User: How does a small helical binder grip a surface where long, positively charged side chains surround patches of aromatic and aliphatic ones? That is the problem posed by bS16, a protein of the bacterial small ribosomal subunit.

The target: MAVRIRLRRMGRKKRPFYRIVAADSRSPRDGRFIETLGTYNPLEEPASVEIQEERIFYWLQNGAQPTQTVKNLLRRKGLWLKWDLMKHGAAPEKIEEEFKKWEALQVERQKRLEAKKAQASRQTEDKAEEKAAEEQTNSEAQEA

The starting minibinder: GEEMEKEVEKLYEIFKEEDEDVRIKYLVLNELYEDGGSKDEAYRDFLEFALAFLRRKLKEKNQ

This is the structural model for those sequences.
């Protein structure tokens, strides 16, 4: 019996929502599963990902195979980094040290993205001001 | 069908530079399809992701 860690669709039409589950690889997508390991809500901003860390690592240590989607969700949460370190025999203290470094990099990355958004908004406002000035000039020319 | 798949791929190509999450959203579509799910349901889910993204972009532009 092979266990997969995969998505299960739970939402209604026009409102997709997914659970991350451990399931027998032979089970249908909507069939029985063993355990709920988390959730993914892609419609939120930012997208909401919740993962039961201890249960994910339990299944990975027991040979469960995550889908490519689940791997990417784990990477997004830094848990694939933790798993890679665990597989290579890293001490728990080293794993936490590397995870804290990864978290700091995510904070810096988020700051850069927010700065990019602020610059893009200014450029859009500058273009809107330029367009409004052109419309005003055109209206004045028509009246003249 | 095949027409919807083409449209989803076009949307993916447009959004991959704009939304860091679009790759994960596209992988969801492939996973649901490979698990024997309905292609039409999977594509509709991706269209809902695209619509949600566009609505947010319009809201940010109007702010």
């Amino acid at each position: 019996m092979a266990v997969r860690i995969r998505l299960r669709r739970m939402g209604r039409k026009k409102r997709p929502f997914y659970r991350i589950v451990a399931a027998d690889s032979r089970s249908p997508r909507d069939g029985r599963f063993i355990e709920t390991l988390g959730t993914y809500n892609p419609l939120e901003e930012p997208a909401s990902v919740e993962i039961q860390e201890e249960r994910i690592f339990y299944w990975l240590q027991n040979g469960a195979q995550p889908t490519q989607t689940v791997k990417n969700l784990l990477r997004r949460k830094g848990l694939w980094l933790k798993w890679d370190l665990m597989k290579h025999g890293a001490a728990p203290e080293k794993i936490e040290e590397e995870f804290k470094k990864w978290e700091a990099l995510q904070v810096e990355r988020q700051k850069r993205l927010e700065a990019k958004k602020a610059q893009a908004s200014r450029q859009t406002e500058d273009k809107a001001e330029e367009k409004a000035a052109e419309e005003q000039t055109n209206s004045e020319a028509q009246e003249a | 069908g095949e027409e919807m798949e083409k449209e989803v791929e076009k949307l993916y190509e447009i959004f991959k530079e704009e939304d860091e999450d679009v790759r994960i959203k596209y992988l969801v579509l492939n996973e649901l399809y490979e698990d024997g799910g309905s292609k039409d349901e999977a594509y509709r889910d991706f269209l809902e992701f695209a619509l949600a993204f566009l609505r947010r972009k319009l809201k940010e532009k109007n702010q």

Expert: It has to pair charges while also fitting the greasy patches. All structures and outcomes here are computed, and none is confirmed by experiment. The binder meets the target with its second and third helices. Each variant edits the running best, initially the starting binder, and its edits are kept only if it takes the lead.

User: Does changing aspartate 45 to asparagine make the binder less sticky?

Expert: Yes, far less, by prediction. In the third helix, Asp45 forms a salt bridge with target Arg9 and a hydrogen bond with Tyr18. The variant has no reliable placement. Asparagine is similar in size but neutral, so the charge probably matters.

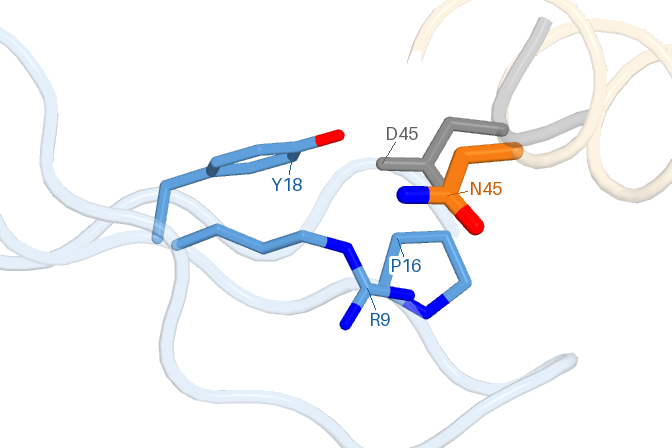
Aspartate 45 to asparagine, overlaid on the earlier pose near target Arg9, Pro16 and Tyr18, with the old side chain gray, the new orange and target residues blue. Throughout, dashed lines are the polar contacts of just the one model drawn; the text follows the consensus of the predictions, so the two can differ.

User: Are lysine 25 to methionine, alanine 42 to leucine and phenylalanine 53 to tyrosine favourable together?

Expert: Yes, they are predicted to be, and this becomes the running best. In the second helix, Met25 keeps lysine's contact with target Pro42 and adds Tyr18, plausibly suiting that nonpolar patch. The other two make no lasting contact, and no edit can be credited alone.

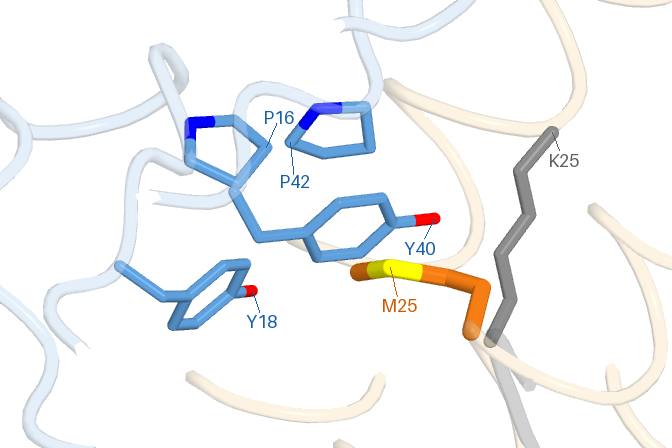
Lysine 25 to methionine near target Pro16, Tyr18, Tyr40 and Pro42.

User: How would glutamate 31 to alanine fare?

Expert: Likely worse than the running best. From the second helix, Glu31 hydrogen-bonds to target Thr67, Thr69 and the Leu7 backbone. Alanine merely rests against Thr69 and the binder shifts, suggesting that those bonds hold it in register.

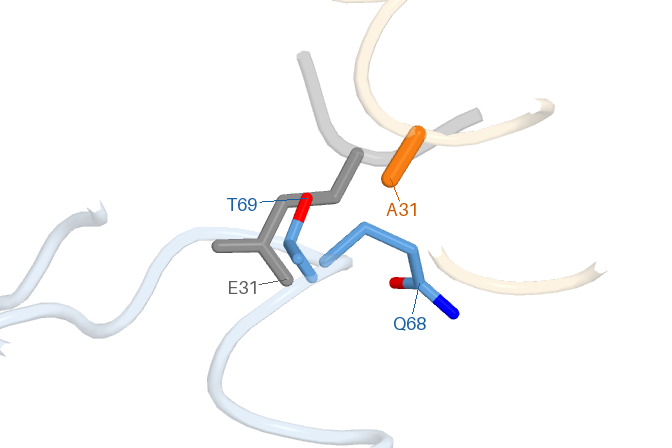
Glutamate 31 to alanine near target Gln68 and Thr69, with the old binder overlaid on the new pose.

User: Is it a worse binder after aspartate 45 to lysine and arginine 56 to lysine?

Expert: Yes, it is predicted to be far worse, with no dependable pose. Lys45 puts a positive charge where aspartate paired with target Arg9, a likely clash, though replacing Arg56, which lies against target Glu45, may contribute.

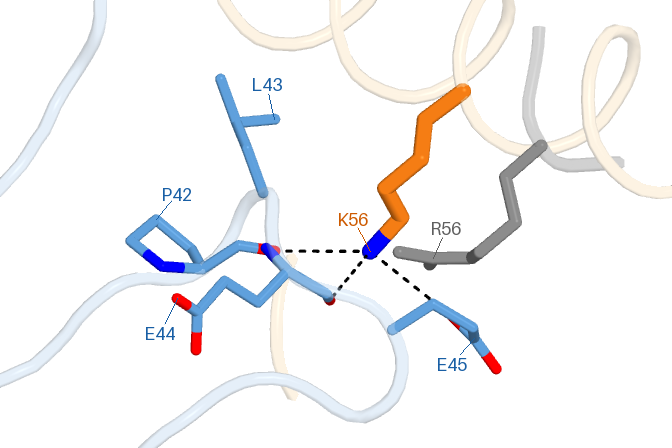
Arginine 56 to lysine near target Pro42, Leu43, Glu44 and Glu45.

User: Does glutamate 20 to aspartate cost any stickiness?

Expert: No, the binder is modelled as stickier, and this is the new running best. In the second helix, Glu20 only grazes target Asn72 and Arg76, while the shorter acid grazes Arg109. Such faint contacts do not explain the gain.

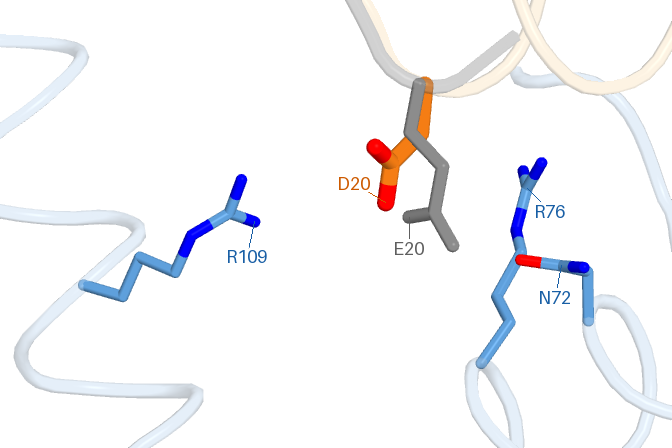
Glutamate 20 to aspartate near target Asn72, Arg76 and Arg109.

User: Do serine 38 to alanine and leucine 58 to glutamate favour binding?

Expert: The prediction is favourable, so both are carried forward. Ser38, in a loop, brushes target Arg29, but neither new residue holds a contact. Salt bridges appear from binder Asp35 to target Arg29 and binder Arg56 to target Glu45, so the benefit may be indirect.

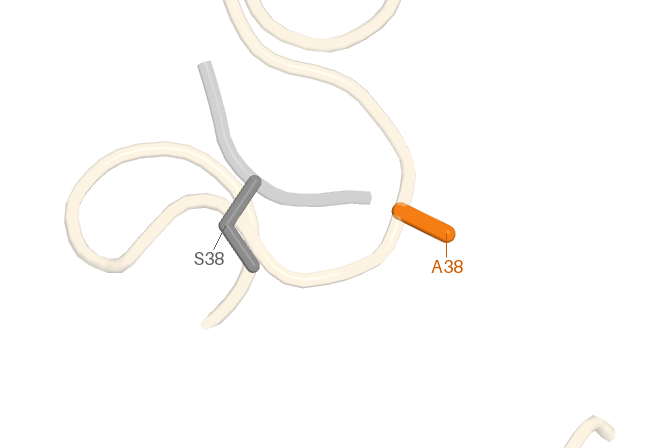
Serine 38 to alanine, with the old binder overlaid on the new pose.

User: How would the binder do with lysine 10 to glutamate, isoleucine 24 to methionine and alanine 50 to phenylalanine?

Expert: Likely better, making this the running best. Met24, in the second helix, keeps target Tyr40 and Leu73 and trades Arg76 for Thr69 and Asn72. Its flexible chain may fit that patch well, but the other edits, despite lacking steady contacts, could share the credit.

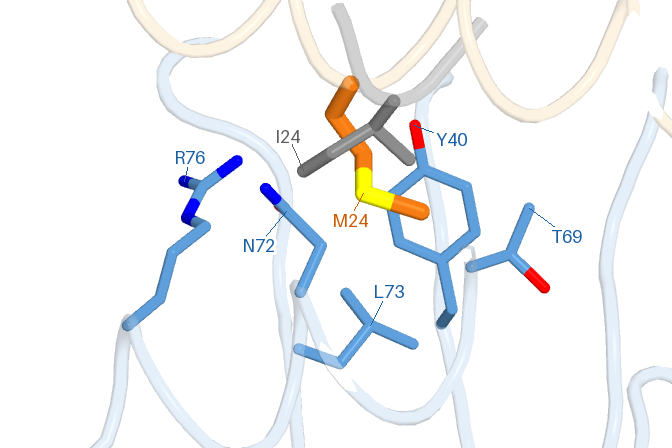
Isoleucine 24 to methionine near target Tyr40, Thr69, Asn72, Leu73 and Arg76.

User: Does binding worsen with aspartate 21 to leucine, aspartate 40 to asparagine and tyrosine 53 to leucine?

Expert: Yes, greatly, in a prediction that finds no convincing pose. In the running best, Asp21 pairs with target Arg76 and bonds to the Ala47 backbone, Asp40 pairs with target Arg29, and Tyr53 leans on target Glu45. Removing both acids is a plausible cause.

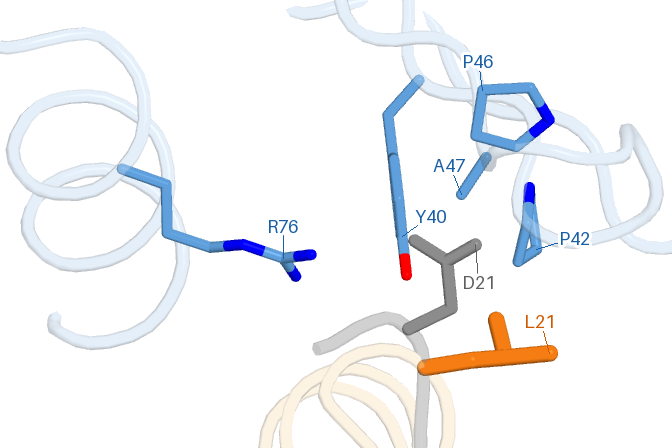
Aspartate 21 to leucine near target Tyr40, Pro42, Pro46, Ala47 and Arg76.

User: Is it less sticky with valine 28 to serine, glutamate 31 to glutamine and glutamate 48 to aspartate?

Expert: Yes, it is expected to be much less sticky, and its placement is uncertain. Serine makes a nonpolar contact with target Tyr18 polar, and glutamine neutralises the partner of target Thr67 and Thr69. Either could matter more than Glu48, which only skims target Lys14.

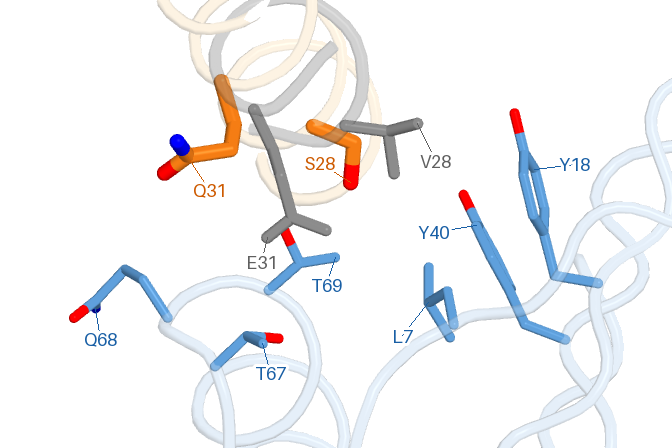
Glutamate 31 to glutamine and valine 28 to serine near target Leu7, Tyr18, Tyr40, Thr67 and Thr69.

User: Is glutamate 31 to tyrosine a favourable edit?

Expert: No, it is computed to be strongly unfavourable, leaving no trustworthy pose. A bulky ring with one hydroxyl probably cannot reproduce the carboxylate's bonds to target Thr67 and Thr69.

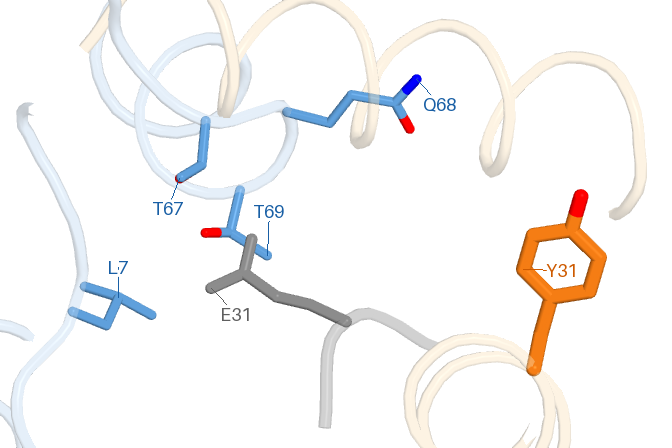
Glutamate 31 to tyrosine, overlaid on the earlier pose near target Leu7, Thr67, Gln68 and Thr69.

User: Where would methionine 24 to leucine, aspartate 45 to glutamate and phenylalanine 46 to tryptophan leave it?

Expert: Likely on par with the running best, which stays. Leu24 gives up target Thr69 and Asn72, while Trp46 adds target Tyr40 and Pro42 to Pro16 and Tyr18, so the effects may cancel. The longer acid keeps the bridge to target Arg9, consistent with charge being what counts there.

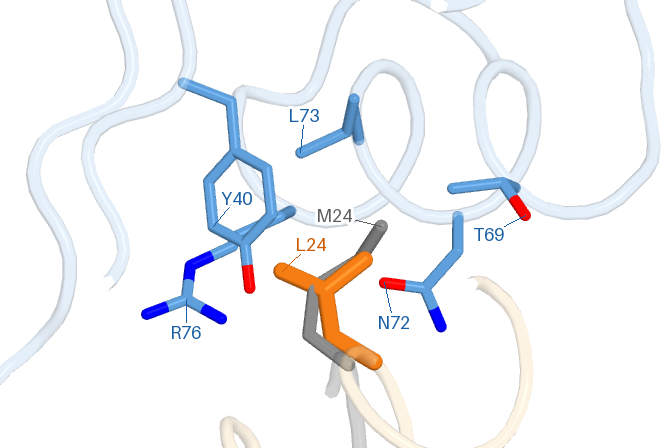
Methionine 24 to leucine near target Tyr40, Thr69, Asn72, Leu73 and Arg76.

User: Is it a poorer binder after leucine 42 to isoleucine?

Expert: Yes, far poorer in the model. In the third helix, Leu42 by now lies against target Arg9 and Arg29. Isoleucine holds neither, the binder shifts, and its Asp40 loses target Arg29. Branching next to the backbone may fit badly here.

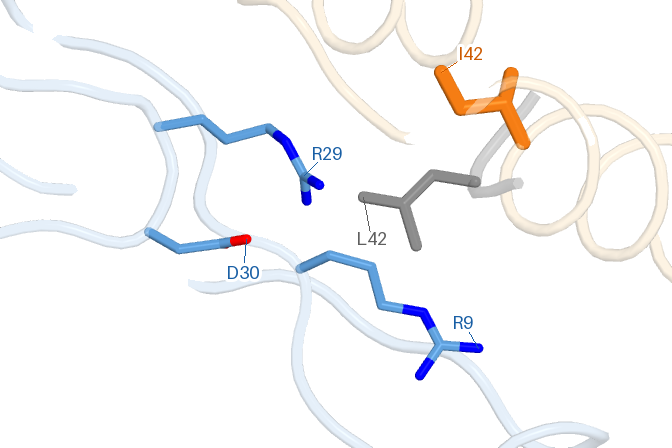
Leucine 42 to isoleucine near target Arg9, Arg29 and Asp30.

User: Does leucine 32 to tyrosine reduce stickiness?

Expert: Yes, the predicted drop is large. From the second helix, Leu32 lightly touches target Tyr18 and Arg29. Tyrosine gains backbone hydrogen bonds to target Leu7, Arg8 and Arg9, but the binder moves and its Asp21 loses target Ala47. The new contacts seem to cost the overall fit.

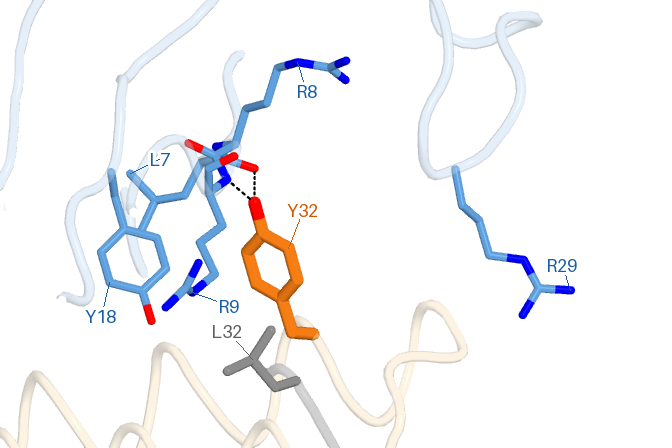
Leucine 32 to tyrosine near target Leu7, Arg8, Arg9, Tyr18 and Arg29.

User: Are leucine 27 to alanine, glutamate 48 to arginine and phenylalanine 49 to methionine favourable?

Expert: No, they are modelled as very unfavourable. Ala27 loses target Asn72, though its backbone bonds to Thr69. Met49 keeps target Pro16 and Leu43 but loses Pro42, and Arg48 replaces an acid near target Lys14. Thinner packing and added positive charge could both hurt.

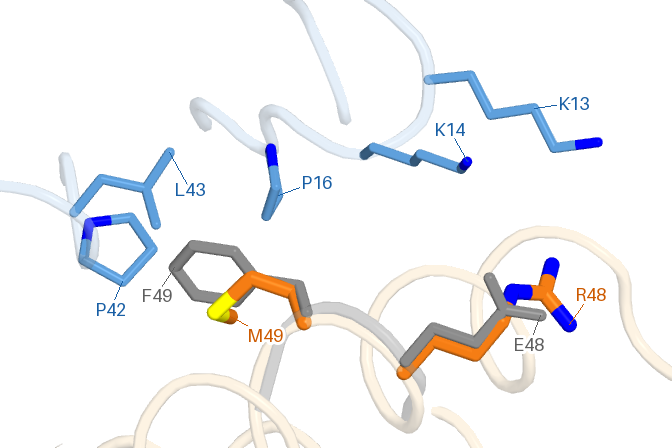
Phenylalanine 49 to methionine and glutamate 48 to arginine near target Lys13, Lys14, Pro16, Pro42 and Leu43.

User: How would aspartate 20 to glutamate, leucine 42 to valine and arginine 56 to lysine compare?

Expert: Likely worse. All three keep their target partners: Arg109 for the acid, Arg9 and Arg29 for valine, and Glu45 for lysine. Binder Met24 loses target Thr69, but contacts say little more. The variant does undo the earlier gain at position 20, and valine branches like isoleucine.

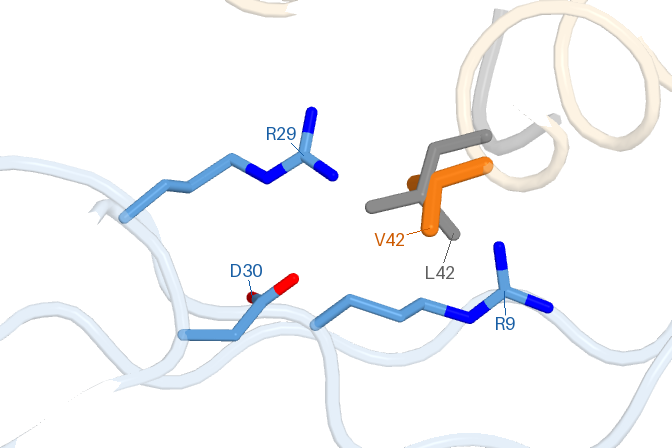
Leucine 42 to valine near target Arg9, Arg29 and Asp30.

User: Is binding worse after glutamate 17 to valine, aspartate 35 to methionine and phenylalanine 49 to isoleucine?

Expert: Yes, it is expected to be much worse. Position 17 makes no steady contact, and Met35 settles against target Arg29. Ile49 trades target Pro42 for Lys14, while binder Phe46 loses target Tyr18. The ring at 49 may matter, though no variant isolates it.

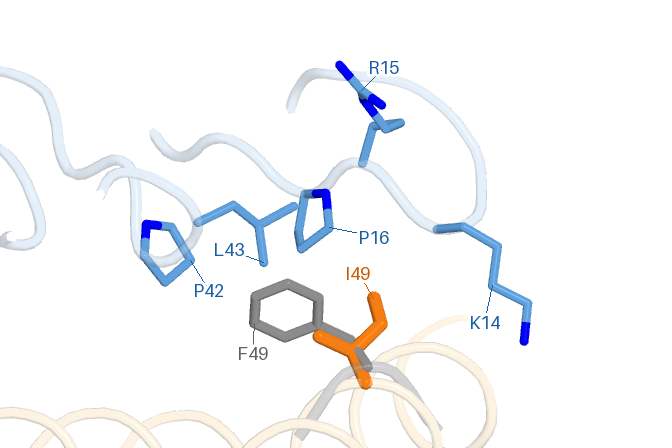
Phenylalanine 49 to isoleucine near target Lys14, Pro16, Pro42 and Leu43.

User: Is the binder less sticky with glutamate 17 to glutamine and aspartate 40 to serine?

Expert: Yes, far less, as computed. Both sit in loops, but only Asp40 has a steady partner, target Arg29. That salt bridge disappears and the binder shifts, making the serine the likelier cause.

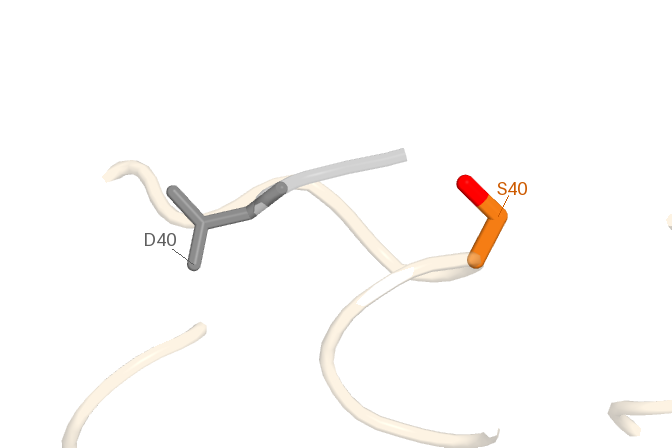
Aspartate 40 to serine, with the old binder overlaid on the new pose.

User: Which design is best overall, and what does this target want?

Expert: The best is the variant that introduced Glu10, Met24 and Phe50 on top of the earlier retained edits. It is predicted to bind far better than the start, with a confidently modelled interface.

Its sequence: GEEMEKEVEELYEIFKEEDDDVRMMYLVLNELYEDGGAKDELYRDFLEFFLAYLRRKEKEKNQ

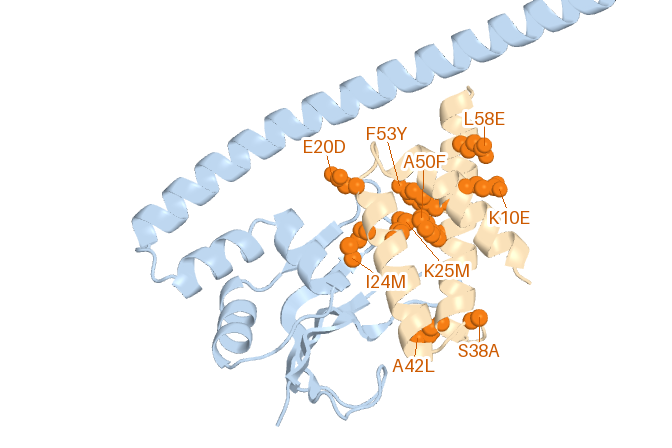
The final complex, with the target pale blue, the binder pale orange and side chains that differ from the start as orange spheres.

The predictions favour binder acids facing the target's arginines: Asp20 at Arg109, Asp21 at Arg76, Asp40 at Arg29, and aspartate or perhaps glutamate at 45 for Arg9. They also favour binder Glu31 bonding to target Thr67 and Thr69, while binder Arg56 and Lys57 meet target Glu45.

Among nonpolar residues, they favour binder Met24 against target Tyr40 and Leu73, Val28 against target Tyr18, Leu42 along target Arg9 and Arg29, and aromatic rings at 46 and 49 around target Pro16. Support is firmest at binder positions 20, 31, 32, 42 and 45, where edits appear singly.

The predictions argue against neutralising the interface acids, branching next to the backbone at 42, and placing tyrosine at 31 or 32, even when it brings new contacts.